# Designing a minibinder against a bacterial NRDE family protein

The target, a bacterial NRDE family protein, has this sequence: MCLINLQFRNHPRYKLIIAANRDEFYSRPAAPAQFWNDEPSILAGRDLTQMGTWLGVTKQGRIAALTNFRDPTNLEAGSLSRGAVVKDFLASTSSPEDYLQSINPEQYAGFNLIVGDAEKLVYYNNIQNEFYTIPPGTHGLSNHFLNTPWPKVTRGKENLASYMAQTEEADLEELFGILSNADHAQDSHLPNTGVGLDLERMLSPIFIKTPDYGTRSATIVLISHDNILTFAERNFEKGLFKEDIVYDFKIK

The starting binder, 68 residues long, is: RRRKRGRNRNDDDDDDDDDLNEIAIELLKLSKAAVDYFTENGYSDEIIEAAKKIYYFYVLYLYFSDSR

Modelled complex:
């Protein structure tokens, strides 16, 4: 996962709005969003190589999402699947804090994690190995820390906040429209994480399209104050629209 | 609202993934060294860009893919 925009407990209709993009090699197989056969309460797209996920919800209203941390200097990081971290929270009944305290940060490459439900979301990263409750408002997360003002993060947050401020009932097409922006950042505004300027530029759009790597799916999660959850996934094949998958249910 | 059933792929090679990650780390180091060597020794832009493409692939694989 490369970008999460969210508005948390700051809207008259919605407890939570998530708009997120997953970027990955086009060759890596994934299943589209569905309730899982082996974990029937989990609704998510699924990485078919490691059998985990990047963003999911449960019938009980548990939520988990992960982004990779962009740190090319740590080649000796652990090899455990970060997608399993998302799945394991969703499959458990642990509180966010108890779950996060159980993570051994050295077993994984760098990541950010958001876990909880529509009443409380907790942010964690395994770089600082710290967590805190996400306050109400609009937040953005890419491949650094929460709210680091990378161009795509600033743009995504501003567009989400502006749209929702003028909107009582969200339109999925407008939210997917925020996630479709393929404009590159100006070179002077690019982060310097050590991957080199060409790659910083290539990874700078909200929607990424390169020959072998790019945005594979966009996901919208809406939770209303009446606890109706909408989960919408838009899938792409090599940057071209493939399908929309939409679920609606009342949280149990 | 539109709904569509996904496809599952099976038979993941976990042992091959570990070996592939070790090879990818070495290829990252070698490709970075090649970019530096070709740049420092005044090779053509075409050769330098070809080496950079190899380097960027392994950066993406190691840091920005669920492969790790």
């Amino acid at each position: 996962m490369c970008l999460i925009n969210l508005q948390f407990r700051n809207h008259p209709r919605y407890k939570l709005i998530i708009a997120a993009n997953r970027d990955e090699f086009y060759s890596r197989p994934a299943a589209p969003a569905q309730f899982w056969n082996d974990e029937p309460s989990i609704l998510a797209g699924r990485d078919l190589t490691q059998m985990g996920t990047w963003l999911g919800v449960t019938k009980q209203g548990r939520i988990a999402a992960l982004t990779n941390f962009r740190d090319p200097t740590n080649l000796e990081a652990g090899s455990l699947s970060r997608g399993a971290v998302v799945k394991d929270f969703l499959a458990s009944t642990s509180s966010p804090e108890d779950y996060l305290q159980s993570i051994n940060p050295e077993q994984y490459a760098g990541f950010n994690l958001i876990v909880g439900d529509a009443e409380k979301l907790v942010y964690y990263n395994n770089i600082q190995n710290e967590f805190y409750t996400i306050p109400p408002g609009t937040h953005g997360l890419s491949n650094h820390f929460l709210n680091t003002p990378w161009p795509k993060v600033t743009r995504g947050k501003e567009n989400l906040a502006s749209y929702m401020a003028q909107t009582e009932e969200a339109d999925l097409e407008e939210l997917f429209g925020i996630l479709s922006n393929a404009d590159h950042a100006q070179d002077s505004h690019l982060p310097n994480t050590g991957v080199g300027l060409d790659l910083e530029r290539m990874l700078s759009p909200i929607f990424i399209k390169t020959p072998d790597y790019g945005t594979r799916s966009a996901t919208i999660v809406l939770i209303s104050h009446d606890n109706i959850l909408t989960f919408a996934e838009r899938n792409f094949e090599k940057g071209l629209f493939k399908e929309d998958i939409v679920y609606d249910f009342k949280i149990k | 609202r539109r709904r569509k059933r996904g496809r599952n792929r099976n038979d993941d090679d976990d042992d091959d993934d570990d070996d592939l990650n070790e090879i990818a780390i070495e290829l990252l180091k070698l490709s970075k060294a090649a970019v530096d060597y070709f740049t420092e020794n005044g090779y053509s832009d075409e050769i330098i860009e070809a080496a950079k493409k190899i380097y960027y692939f392994y950066v993406l694989y190691l840091y920005f893919s669920d492969s790790r």

The site combines hydrophobic target residues (Phe25, Leu75, Val195, Leu199, Leu203, Tyr213) with polar and charged ones (Arg22, Glu24, Arg28, Asn68, Arg70, Asn143, Asp198). The binder has a charged N-terminal loop, two helices and a short C-terminal tail, with helix 2 and the tail supplying most contacts.

All structures and changes in binding here come from computation, not measurement. Each variant is compared with the parent sequence, meaning the best design so far.

## Charged contacts and the rim

The first variant, p.Lys52Val, replaces a helix 2 lysine that forms a salt bridge with target Asp198. In our computational screen, it is predicted to weaken binding greatly. No reliable pose emerges. Valine cannot pair with a carboxylate and suits helices less well, and either may matter.

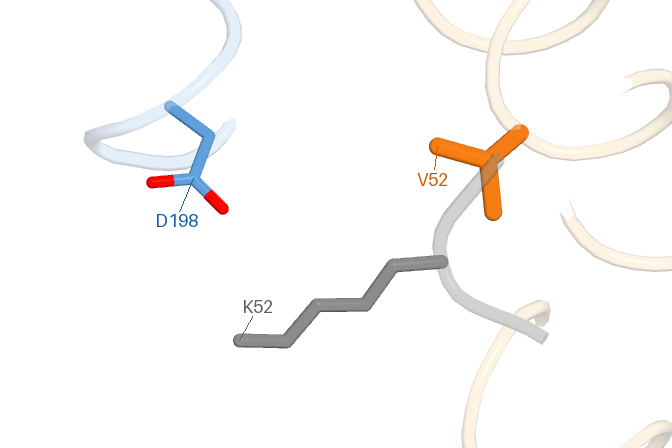
Close-up of p.Lys52Val near target Asp198, with the old side chain gray, the new one orange and target residues blue. Throughout, dashed lines are the polar contacts of just the one model drawn; the text goes by what most predictions agree on, which may be fewer bonds.

Next, p.Ile25Thr + p.Asp66Thr alters a helix 1 contact with target Leu75 and a tail salt bridge to target Arg22. If this pair is introduced, the predicted verdict is impairment. The binder's placement again becomes uncertain. Losing either hydrophobic surface or charge could be responsible.

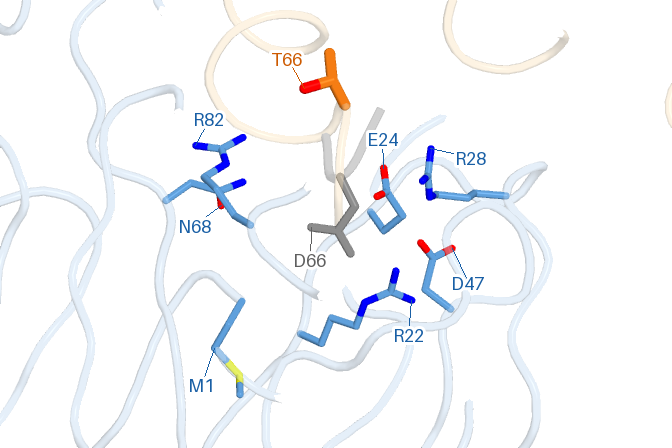
Close-up of p.Asp66Thr with target residues including Arg22, Glu24 and Arg28.

## The N-terminal loop and its neighbors

Binder Arg9 only grazes target Leu48. As for p.Arg9Ile, the binder is expected to bind about as well as before. Isoleucine finds no lasting partner, suggesting that this position contributes little.

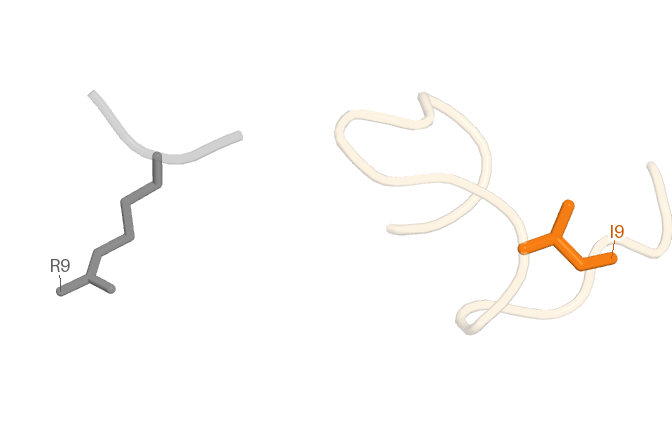
Close-up of p.Arg9Ile, with no target residue near enough to draw.

The pair p.Asp17His + p.Phe57Tyr changes residues that hydrogen-bond to target Gln50 and rest on target Phe25, respectively. Our screen predicts essentially unchanged binding. Histidine keeps the hydrogen bond and tyrosine keeps the packing, so both apparently do the old jobs.

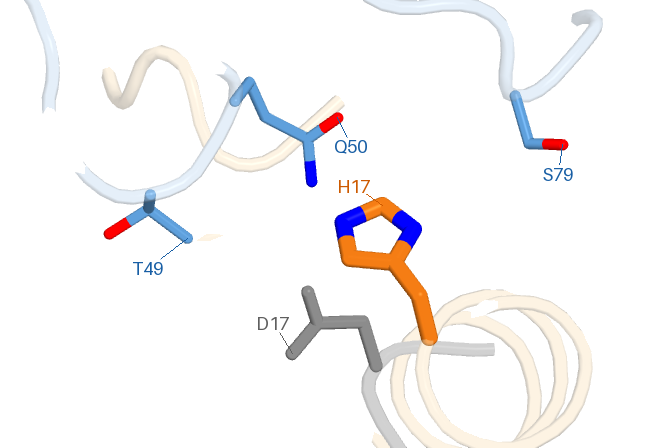
Close-up of p.Asp17His with target Thr49, Gln50 and Ser79.

Binder Asp14 has no persistent target contact. If p.Asp14Asn is introduced, the computed verdict is no real change. Asparagine merely brushes target Ser79 and Leu80. The starting design remains the parent sequence.

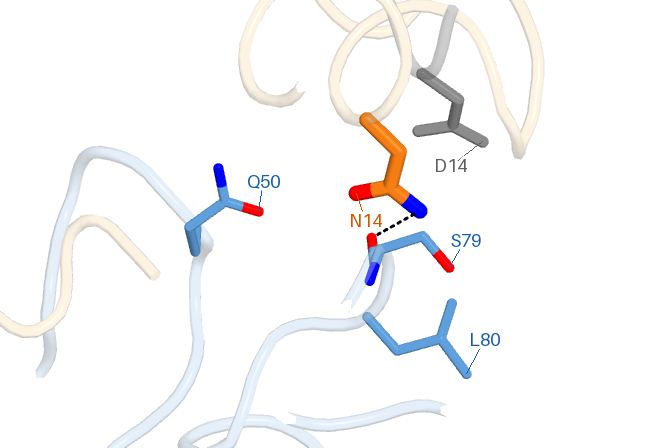
Close-up of p.Asp14Asn with target Gln50, Ser79 and Leu80.

## The end of helix 2 and the tail

Binder Phe64 sits among target Arg70, Val195, Leu203 and Tyr213. With p.Phe64His, the binder ends up binding better in the model. The pose shifts, and histidine hydrogen-bonds to target Arg70 and reaches Asn143 while still contacting Leu203 and Tyr213. This partly polar pocket seems to reward a polar side chain. The variant becomes the parent sequence.

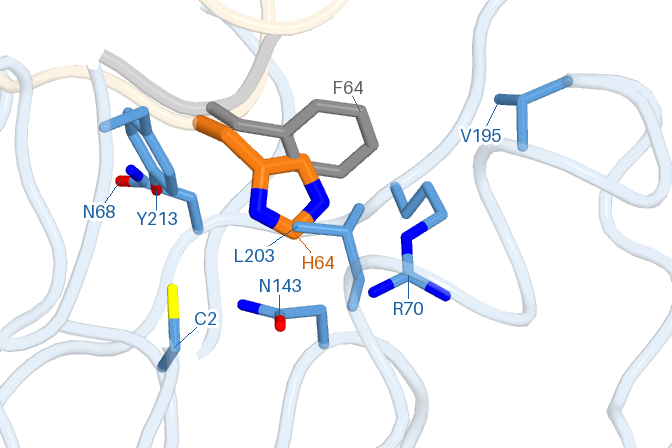
Close-up of p.Phe64His with target residues including Arg70, Asn143, Leu203 and Tyr213.

In p.Ser67Glu + p.Arg68Asn, the outgoing serine skims the target, while the arginine hydrogen-bonds to the backbone of target Ala77, Gly78 and Arg82. In our screen, the pair is predicted to weaken binding. Glutamate gains a salt bridge to target Arg22, but the shorter asparagine makes only glancing contacts. The lost hydrogen bonds may outweigh the gain.

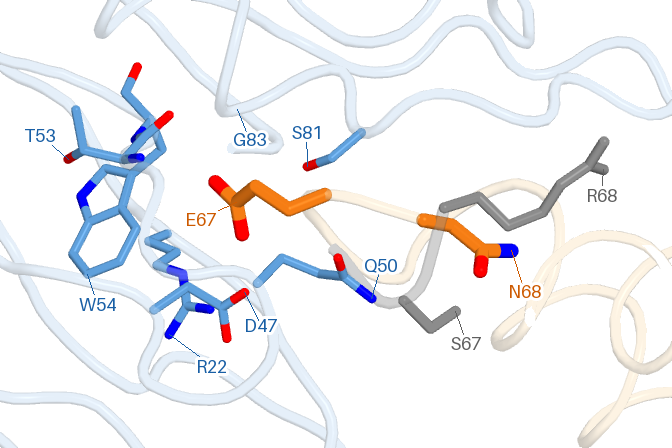
Close-up of p.Ser67Glu + p.Arg68Asn with target residues including Arg22, Gln50 and Ser81.

Now consider p.Tyr63Phe + p.His64Tyr. Binder Tyr63 lies against target Asp71 and Pro72 and hydrogen-bonds to the Asn74 backbone, while binder His64 fills the pocket just described. If both change, the predicted verdict is impairment. Phenylalanine trades that hydrogen bond for contact with target Leu75, and tyrosine misses target Asn143. The larger ring may fit poorly, although this pair cannot isolate the cause.

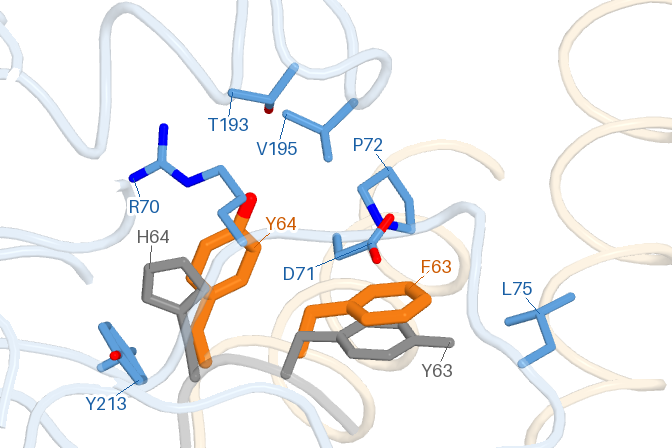
Close-up of p.Tyr63Phe + p.His64Tyr with target residues including Arg70, Pro72, Leu75 and Tyr213.

The variant p.Leu60Ile + p.His64Gln changes that histidine along with a leucine nestled against target Phe25, Leu199, Leu203 and Tyr213. Here the binder is expected to bind better. Isoleucine keeps all those partners except Leu203, and glutamine hydrogen-bonds to both target Arg70 and Asn143. A flexible amide plausibly suits this pocket, but neither substitution can claim the credit alone. Both enter the parent sequence.

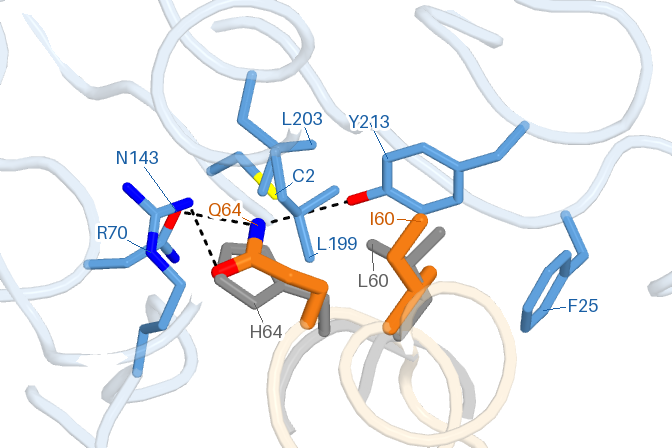
Close-up of p.Leu60Ile + p.His64Gln with target residues including Phe25, Arg70, Asn143 and Tyr213.

In p.Asn21Ile + p.Tyr63Phe, the original asparagine lightly touches target Gly78 and Ser79, and the tyrosine leans on the target loop from Arg70 to Asn74. Our screen predicts about the same binding. Isoleucine makes no stable contact, and phenylalanine again exchanges the Asn74 hydrogen bond for packing on target Leu75, perhaps an even trade.

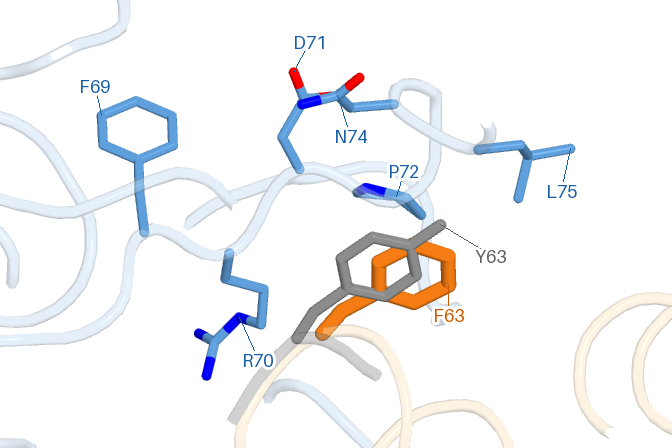
Close-up of p.Tyr63Phe with target residues including Asp71, Pro72, Asn74 and Leu75.

Binder Ile60 contacts target Phe25, Leu199 and Tyr213. If p.Ile60Met is introduced, the computed verdict is impairment. Methionine loses Leu199, which both leucine and isoleucine reach, so a branched side chain probably fills this space better.

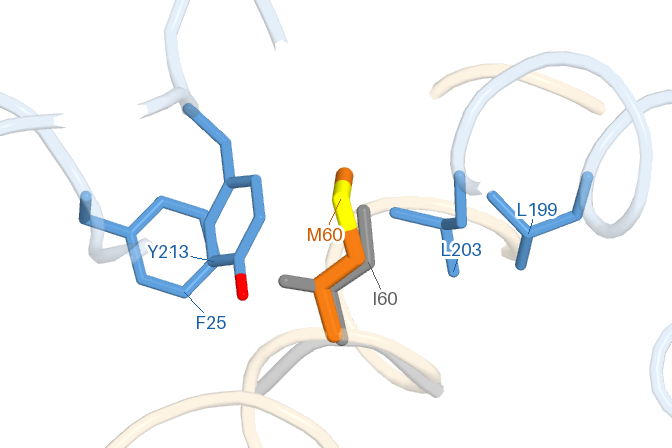
Close-up of p.Ile60Met with target Phe25, Leu199, Leu203 and Tyr213.

In this parent sequence, binder Arg68 only brushes target Gly78, Ser79 and Arg82. As for p.Arg68Leu, the binder is predicted to bind worse. Leucine holds no lasting contact, and binder Ser67 loses its hydrogen bond to target Arg28. Arginine's length and charge may help position the tail.

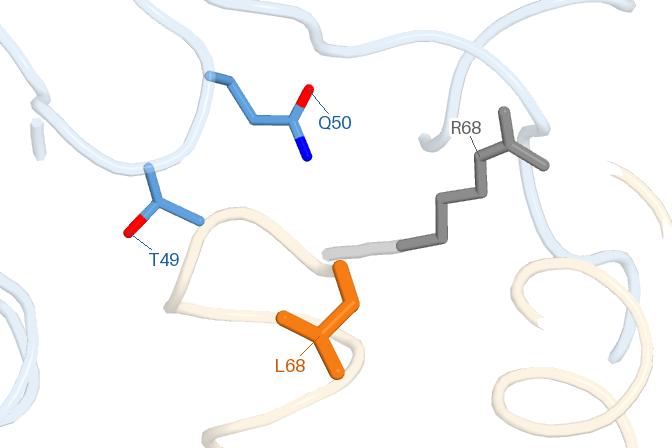
Close-up of p.Arg68Leu with target Thr49 and Gln50.

Binder Leu62, in helix 2, has no regular target partner. In our screen, p.Leu62Asp is predicted to weaken binding. Aspartate has no partner either, so direct contacts do not explain this. Its low helix propensity may unsettle the binder itself.

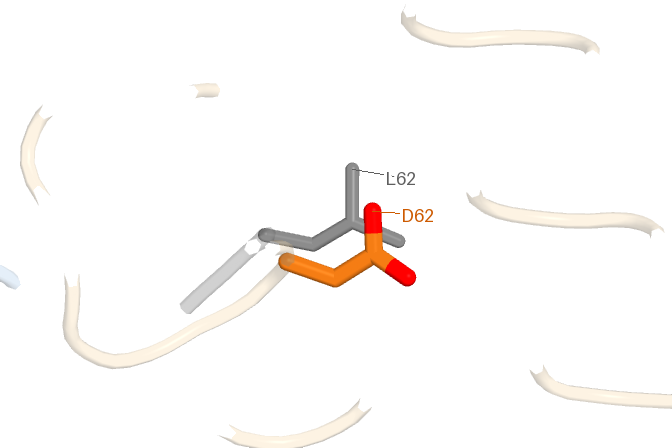
Close-up of p.Leu62Asp, with no target residue within drawing range.

Binder Gln64 hydrogen-bonds to target Arg70 and Asn143. If p.Gln64Tyr is introduced, the predicted verdict is severe impairment. Tyrosine keeps the bond to Arg70 but loses Asn143 and the packing on target Tyr213. Histidine and glutamine both reach Asn143, whereas phenylalanine and tyrosine do not, which suggests that this contact matters.

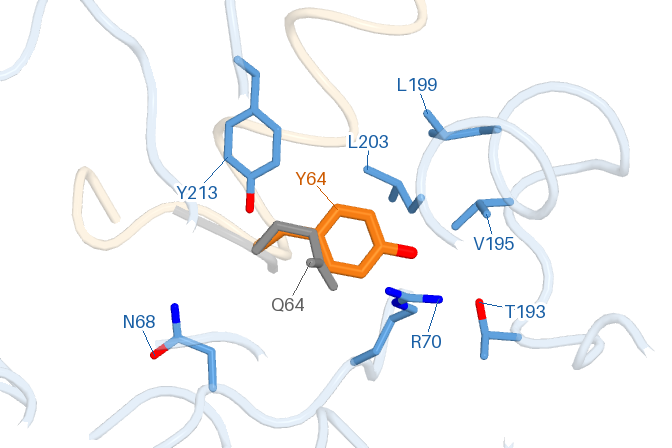
Close-up of p.Gln64Tyr with target residues including Arg70, Val195, Leu203 and Tyr213.

## Around target Leu75 and Phe25

The pair p.Leu28Tyr + p.Ser67Leu replaces a helix 1 leucine that grazes target Leu75 and the serine that hydrogen-bonds to target Arg28. The binder ends up binding worse in the model. Tyrosine settles against target Leu75 and bonds to the Pro72 backbone, but the new leucine finds no partner. A hydrophobic residue may be unwelcome in this polar tail.

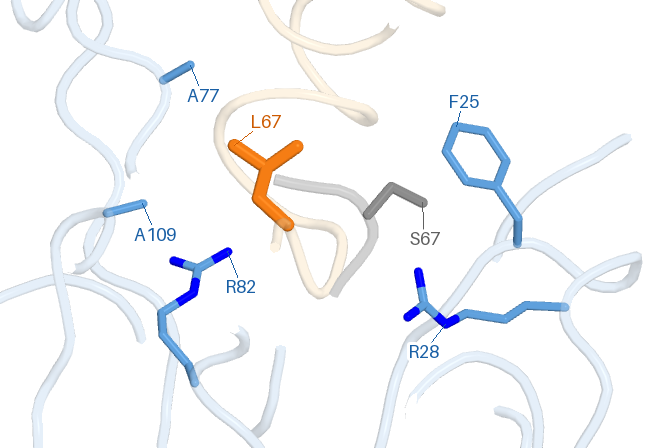
Close-up of p.Ser67Leu with target residues including Phe25, Arg28 and Arg82.

Next comes p.Leu28Tyr + p.Tyr63Phe, altering the same leucine and the tyrosine bonded to target Asn74. In our screen, this pair is predicted to strengthen binding. Both new rings pack against target Leu75, and binder Tyr55 gains a hydrogen bond to the backbone of target Val195. The rings may cooperate around Leu75, though neither is tested alone. Both join the parent sequence.

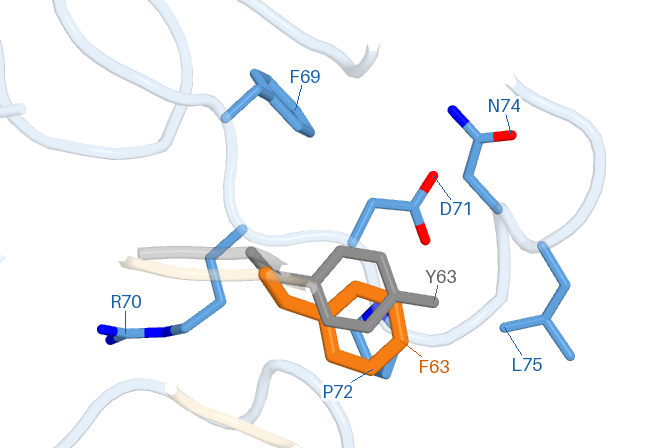
Close-up of p.Tyr63Phe with target residues including Arg70, Asp71, Pro72 and Leu75.

In p.Glu22Asp + p.Tyr61Leu, the original glutamate has no stable target contact and the tyrosine rests on target Phe25. If both change, the computed verdict is no appreciable change. Aspartate remains unengaged and leucine still covers Phe25, so an aromatic ring seems unnecessary here. Neither substitution is kept.

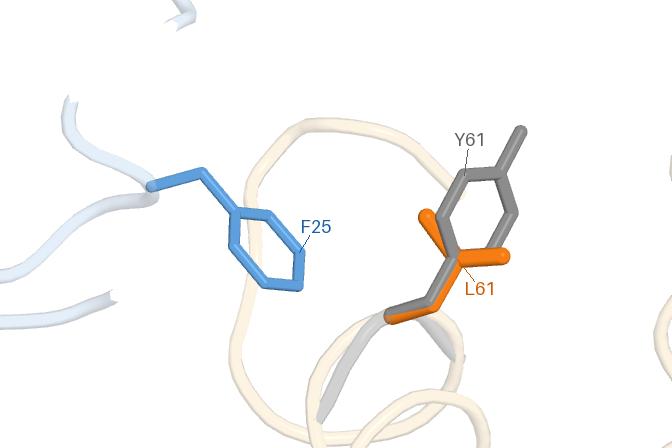
Close-up of p.Tyr61Leu with target Phe25.

## The interface as a whole

The best design carries p.Leu28Tyr + p.Leu60Ile + p.Tyr63Phe + p.Phe64Gln. It is predicted to bind far better than the start, with a confidently modelled interface.

Its sequence is: RRRKRGRNRNDDDDDDDDDLNEIAIELYKLSKAAVDYFTENGYSDEIIEAAKKIYYFYVIYLFQSDSR

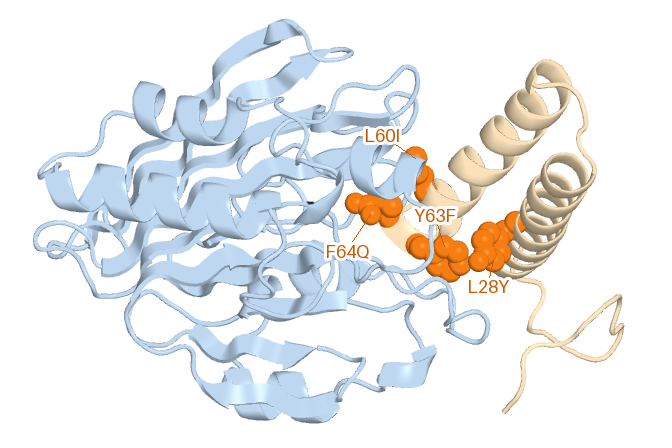
The final complex, with the target pale blue, the binder pale orange and side chains that differ from the start shown as orange spheres.

The predictions favor a binder whose helix 2 covers target Phe25, Leu199 and Tyr213 with hydrophobic side chains. Binder position 60 appears to prefer a branched aliphatic residue, while positions 57 and 61 tolerate some variation. At binder position 64, they favor a polar residue, such as glutamine, that reaches target Arg70 and Asn143.

Around that core, the predictions favor binder Tyr28 and Phe63 together, beside Ile25, against target Leu75. They also support keeping binder Lys52 opposite target Asp198, Arg68 in the tail and, less certainly, Asp66 opposite target Arg22. They disfavor valine at binder position 52, methionine at 60, aspartate at 62, tyrosine at 64, and leucine at 68 and probably at 67.